User: The target is a DUF3888 domain-containing protein from Bacillales, and the binder is a nanobody.

Target: MSFMTGLQSENPKQTVELWILGVENRSGAVQYALLSPSLQRQTKKQFEKRGWNTGQSSPWVENFRITKVEKISDEKIKFTITYDLRSSYKNFGTGQKEITLGKNPATGKRTWFITKIVTKYKEFEGVTPAETVIK

Starting design: QVQLVESGGGLVQAGGSLRLSCAASGSISSDWFFGWYRQAPGKERELVAAILDSGGRTYYADSVKGRFTISRDNAKNTVYLQMNSLKPEDTAVYYCAANESGSLFGYWGQGTQVTVSS

How does this design sit on the target?

Reply: The structures and every change in binding here are predictions, not measurements. Numbering runs sequentially along each chain, without an antibody scheme.

The binder's Phe33, Ala97, Asn99 and Trp108 gather around Phe3 in the target's N-terminal loop, with Phe33 also reaching target Leu7 and Val30. CDR2 lies along a target helix: binder Tyr59 hydrogen-bonds to its Gln14 and Glu17, and binder Leu52 rests against its Leu21 and Asn25. In CDR3, Leu104 meets target Ala29 and Trp52. The framework contributes too, with Leu47 against target Leu18 and Asp62 forming a salt bridge to target Lys13.

Each variant carries swaps in the binder and is compared with its parent, the best design so far.

User: Is the binder worse after leucine 52 to tyrosine, glycine 102 to aspartate and leucine 104 to phenylalanine?

Reply: Yes, it is predicted to bind far worse. In the parent, the leucines touch the target's Leu21 and Trp52 patches respectively, while Gly102 grazes target Gly51 and Trp52. The variant cannot be placed reliably. Added bulk or charge may be responsible, but no swap can be singled out.

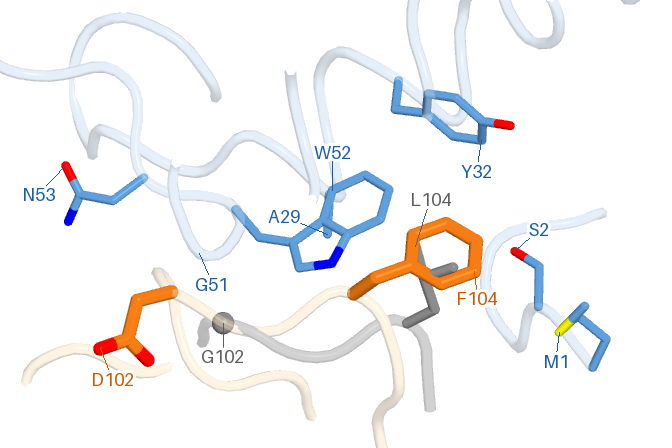
Leucine 104 to phenylalanine and glycine 102 to aspartate near target Ala29, Tyr32 and Trp52, with old side chains gray, new ones orange and target residues blue. These views use one predicted model apiece and draw its polar contacts as dashes; some don't hold up in repeat predictions, and the text doesn't count them.

User: What would you expect aspartate 53 to glycine to do to binding, if anything?

Reply: Probably nothing, so the parent stays. This CDR2 position only brushes target Asn25 with either residue, which suggests that the carboxylate contributes little.

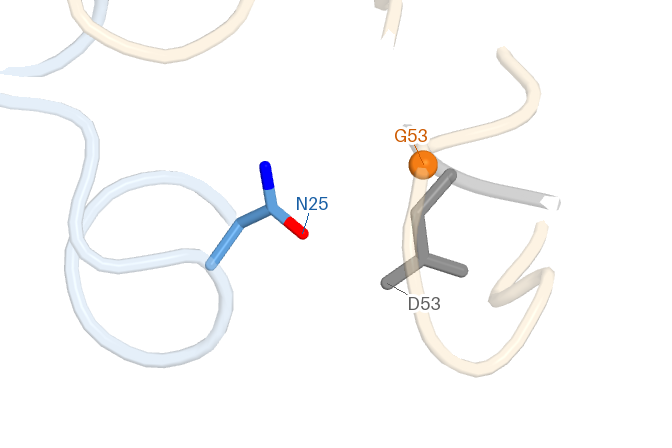
Aspartate 53 to glycine beside target Asn25.

User: In which direction do phenylalanine 33 to valine, leucine 52 to methionine and tyrosine 59 to glutamine push binding?

Reply: Sharply downward, by prediction. The parent's Phe33, in CDR1, covers a hydrophobic patch, and its Tyr59 bonds to the target helix. No dependable pose emerges for the variant. Losing both rings plausibly costs too much contact, though the three effects cannot be separated.

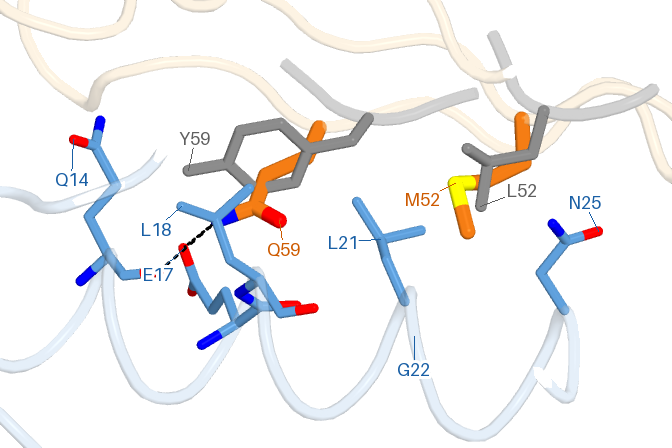
Tyrosine 59 to glutamine and leucine 52 to methionine along target Gln14, Glu17, Leu21 and Asn25.

User: Is binding impaired by leucine 52 to glycine?

Reply: No, it is predicted to be preserved, and the parent stays. Leucine's contact with target Leu21 goes, and glycine hardly reaches target Asn25. The binder shifts, bringing Phe33 onto target Leu21 while Tyr59 loses its hydrogen bond to target Glu17. Leucine apparently offers little that a rearrangement cannot replace.

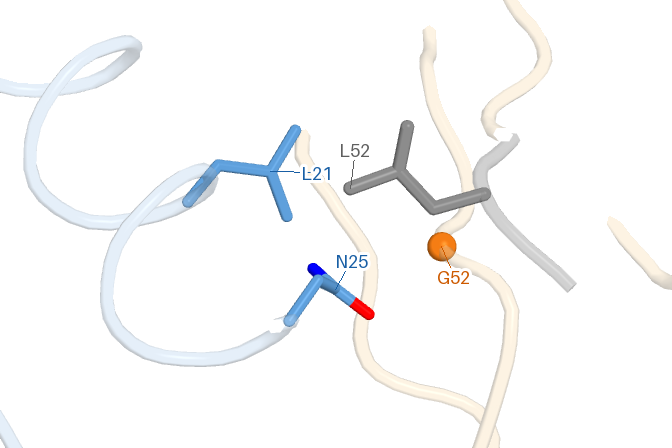
Leucine 52 to glycine opposite target Leu21 and Asn25.

User: Does the leucine 52 to phenylalanine variant enhance binding?

Reply: Yes, it enhances predicted binding and becomes the parent. Phe52 lies against the same target residues as leucine, Leu21 and Asn25, so no new partner explains the gain. A broad, flat ring may simply cover that helix surface better.

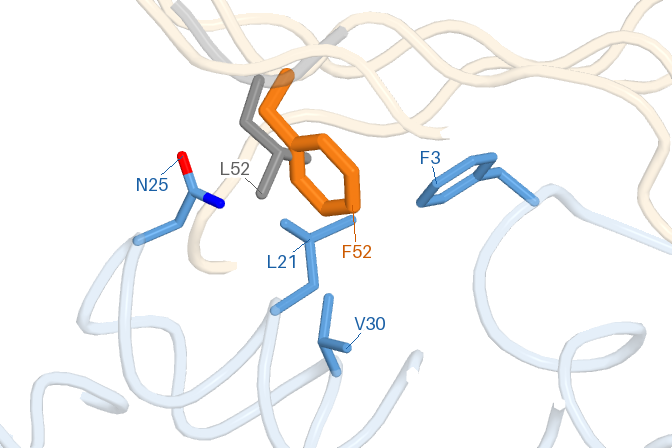
Leucine 52 to phenylalanine with target Phe3, Leu21, Asn25 and Val30.

User: For tighter binding, is a variant with glycine 55 to serine, serine 101 to leucine and phenylalanine 105 to leucine worth synthesizing?

Reply: Yes, likely so: it is predicted to bind better, and all three swaps carry forward. In CDR2, Ser55 hydrogen-bonds to target Asn25, where glycine has no lasting contact. In CDR3, position 101 still only skims target Ser27, and 105 has no steady partner before or after. The new bond is the most visible explanation, but it is not tested alone.

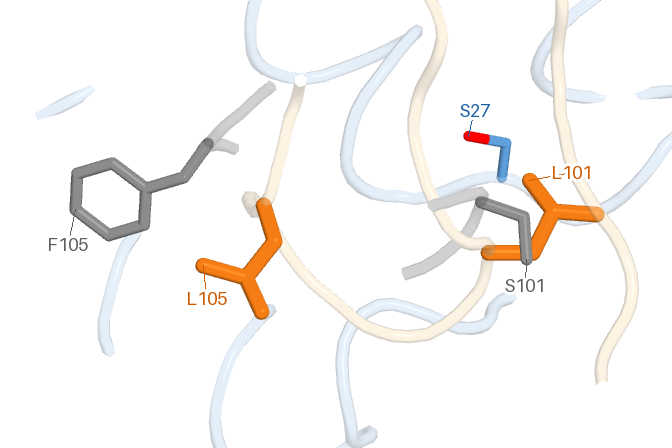
Serine 101 to leucine and phenylalanine 105 to leucine, with target Ser27.

User: Do alanine 97 to threonine and asparagine 99 to glycine leave a worse binder than the parent?

Reply: No, modelled binding is about the same, and neither is kept. Both CDR3 positions all but lose touch with target Phe3. Elsewhere, binder Tyr37 and Glu44 gain hydrogen bonds to the target backbone while binder Trp108 loses one, so gains and losses may cancel.

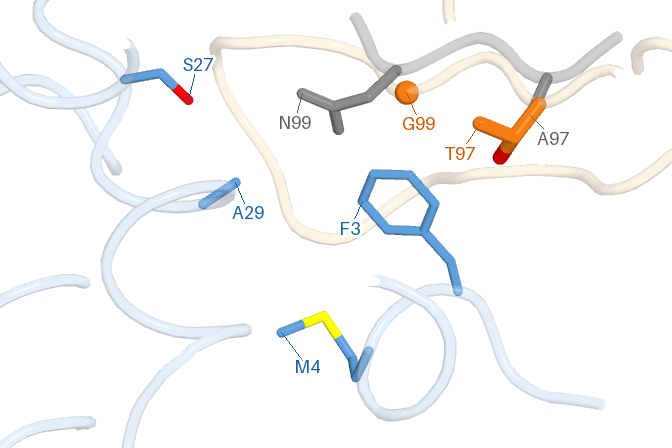
Asparagine 99 to glycine and alanine 97 to threonine near target Phe3, Met4 and Ala29.

User: What should I expect from tyrosine 59 to aspartate, serine 103 to glycine and leucine 104 to valine?

Reply: Much weaker predicted binding. The parent's Tyr59 engages target Gln14, Glu17 and Leu18, its Leu104 touches target Met4, Ala29 and Trp52, and its Ser103 is peripheral. The variant has no trustworthy pose. Aspartate might repel target Glu17, and valine might be too short for its patch.

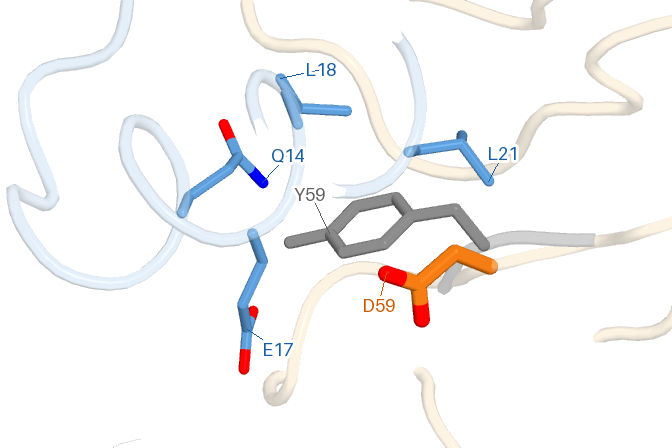
Tyrosine 59 to aspartate, laid onto the parent's pose, beside target Gln14, Glu17, Leu18 and Leu21.

User: Which way does asparagine 99 to arginine move binding?

Reply: Steeply downward in the prediction. Arginine trades asparagine's contact with target Phe3 for target Met4 and Ala29, including a hydrogen bond to the Ala29 backbone. Those contacts do not explain the drop. One possibility is that a long, charged side chain is costly to bury in such nonpolar surroundings.

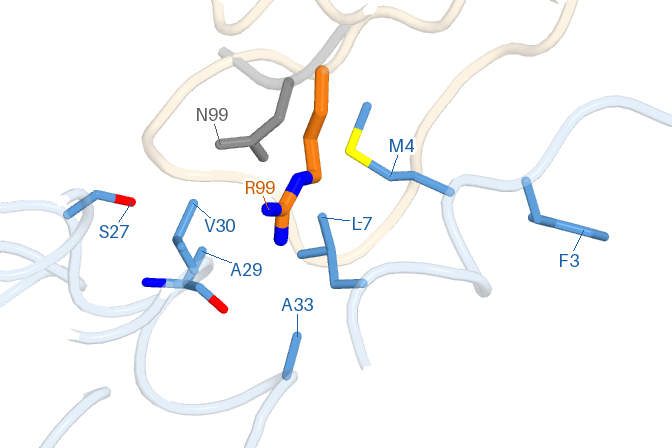
Asparagine 99 to arginine among target Phe3, Met4, Leu7, Ala29 and Val30.

User: Does glycine 106 to alanine impair binding?

Reply: Not at all; predicted binding is enhanced, and this becomes the parent. Glycine scarcely reaches target Phe3, whereas alanine sits against it. Binder Leu47 gains a backbone hydrogen bond with target Gly6 and binder Phe52 reaches target Val30, although binder Trp108 leaves target Phe3. The methyl group may fill a small gap or steady CDR3.

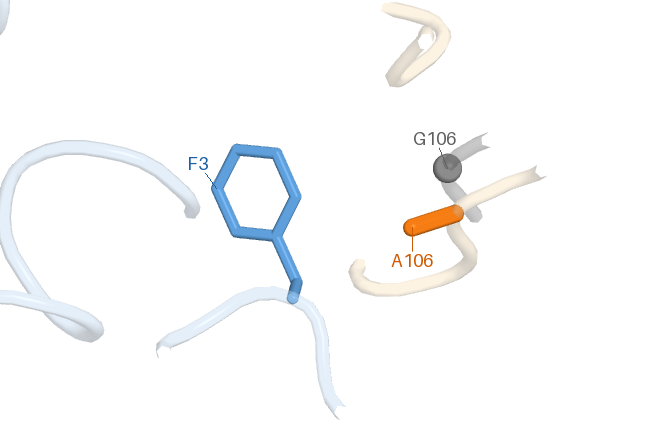
Glycine 106 to alanine beside target Phe3.

User: Does the phenylalanine 33 to leucine variant improve binding?

Reply: No, it reduces computed binding. The ring spans target Phe3, Leu7 and Val30, while leucine only grazes Val30. Neighboring framework contacts with target Thr5, Gly6 and Leu7 also go. Being hydrophobic seems insufficient here without the ring's size and shape.

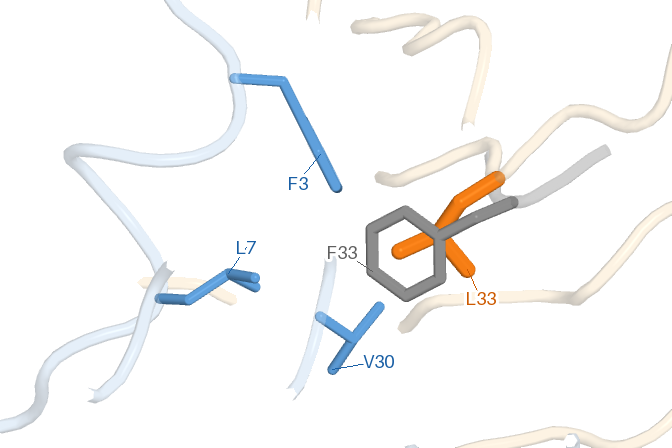
Phenylalanine 33 to leucine facing target Phe3, Leu7 and Val30.

User: Is phenylalanine 33 to leucine worth making together with asparagine 99 to leucine and leucine 101 to asparagine?

Reply: No, it is expected to bind worse. Leu99 adds target Met4 and Ala29 to the existing Phe3 contact. Where Leu101 simply touches target Ser27, Asn101 hydrogen-bonds to it and to the backbone of target Gly28, Ala29 and Trp52. But Leu33 keeps only target Phe3, and the same framework contacts disappear. The new bonds apparently do not make up for the missing ring.

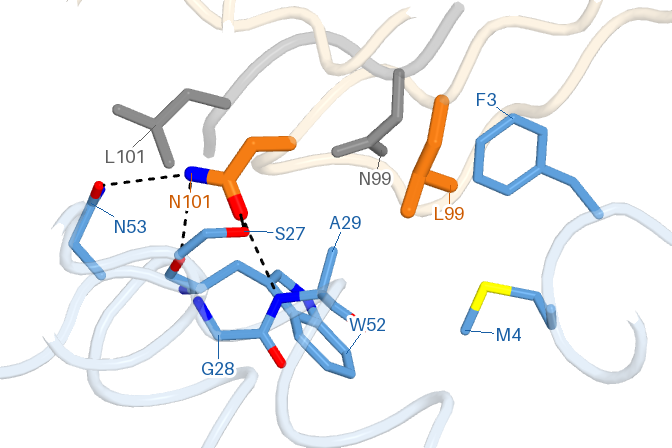
Leucine 101 to asparagine and asparagine 99 to leucine near target Phe3, Met4, Ser27, Ala29 and Trp52.

User: Is the binder worse than its parent after isoleucine 28 to threonine and glutamate 100 to aspartate?

Reply: No, it is predicted to bind better, and both swaps are kept. Position 28, in CDR1, has no stable target contact either way, and position 100, in CDR3, goes from none to brushing target Met4. The pose shifts: binder Phe33 exchanges target Phe3 for Leu21, and binder Asp62 regains its salt bridge with target Lys13. The benefit looks indirect, perhaps through loop shape, and cannot be assigned to either swap.

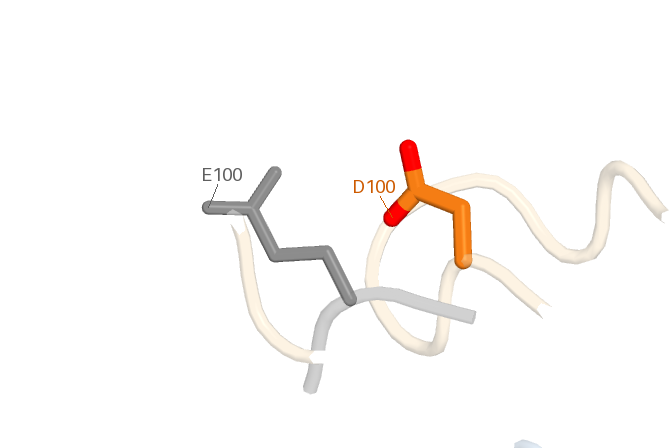
Glutamate 100 to aspartate, with no target residue near enough to draw.

User: What would phenylalanine 52 to glutamine do to binding strength?

Reply: It is predicted to weaken it greatly. In this parent the ring covers target Leu21, Asn25, Ser27 and Val30. Glutamine keeps only Asn25, hydrogen-bonding to it, as binder Arg57 now does too. Polar bonds seem a poor substitute for the ring's broad coverage.

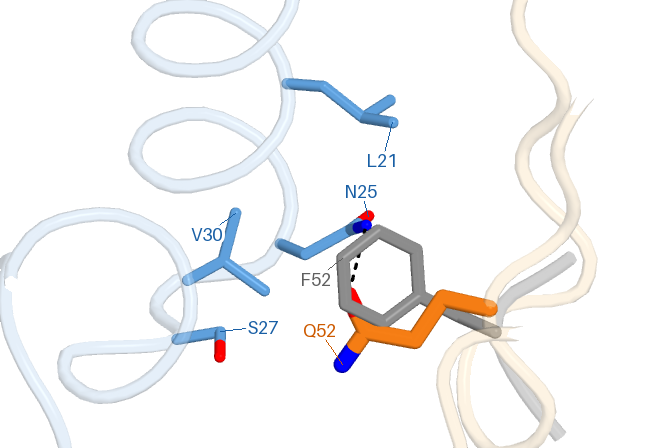
Phenylalanine 52 to glutamine with target Leu21, Asn25, Ser27 and Val30.

User: In which direction does glycine 102 to threonine push binding?

Reply: Nowhere; predicted binding stays about level, and the parent remains. Either residue makes only glancing contact with target Trp52, suggesting room at this edge but little to gain.

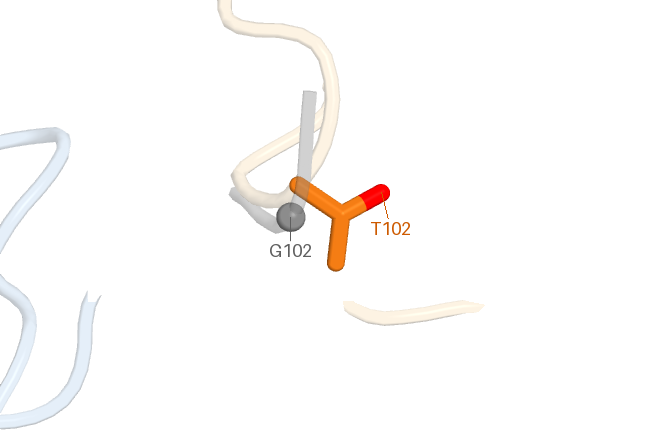
Glycine 102 to threonine, with no target residue close enough to show.

User: Is binding impaired by phenylalanine 33 to proline, tyrosine 59 to isoleucine and leucine 105 to tryptophan?

Reply: Yes, severely, according to the prediction. In the parent, Phe33 touches target Leu7, Leu21 and Val30, Tyr59 bonds to the helix, and Leu105 meets target Met1. The variant's placement is uncertain. Proline may distort the backbone, isoleucine lacks tyrosine's hydroxyl, and tryptophan adds bulk, but each one's share is unknown.

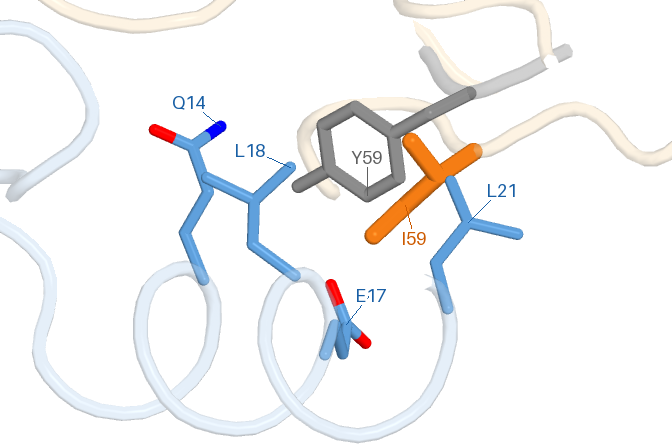
Tyrosine 59 to isoleucine beside target Gln14, Glu17, Leu18 and Leu21.

User: Which design is best overall?

Reply: The current parent, which carries Thr28, Phe52, Ser55, Asp100, Leu101, Leu105 and Ala106. It is predicted to bind far better than the start, with a confidently modelled interface.

Final design: QVQLVESGGGLVQAGGSLRLSCAASGSTSSDWFFGWYRQAPGKERELVAAIFDSSGRTYYADSVKGRFTISRDNAKNTVYLQMNSLKPEDTAVYYCAANDLGSLLAYWGQGTQVTVSS

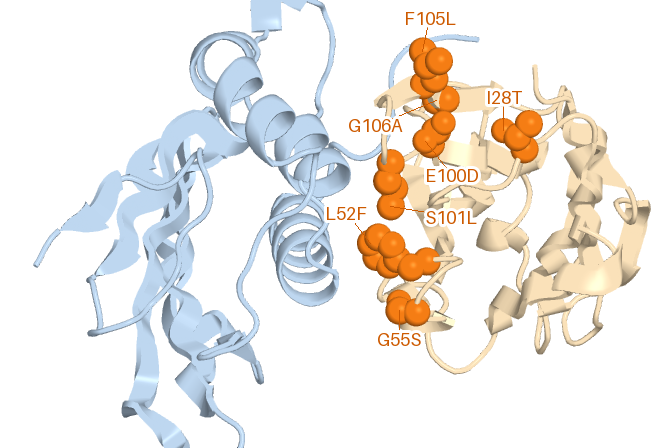
The final complex, with the target pale blue, the binder pale orange and side chains that differ from the start as orange spheres.

User: What does this target want from a binder?

Reply: The predictions favor aromatic rings over the target's hydrophobic Leu7, Leu21 and Val30. Single swaps support phenylalanine at binder positions 33 and 52, as well as alanine over glycine at 106, beside the target's N-terminal loop.

Less directly, they favor binder Tyr59 for hydrogen bonds to target Gln14 and Glu17, a small polar Ser55 for target Asn25, and a nonpolar Leu104 among target Phe3, Met4, Ala29, Tyr32 and Trp52. These positions change only alongside others, so their roles are inferred. Binder Leu101 and Leu105 add nonpolar contact with target Met4 and Met1 respectively, while framework Leu47 and Asp62 hold the helix.

Binder position 53 tolerates glycine and 102 tolerates threonine, with no predicted gain. The predictions argue against shrinking Phe33, replacing Phe52 with glutamine, putting arginine at 99, or giving up broad hydrophobic contact for extra hydrogen bonds.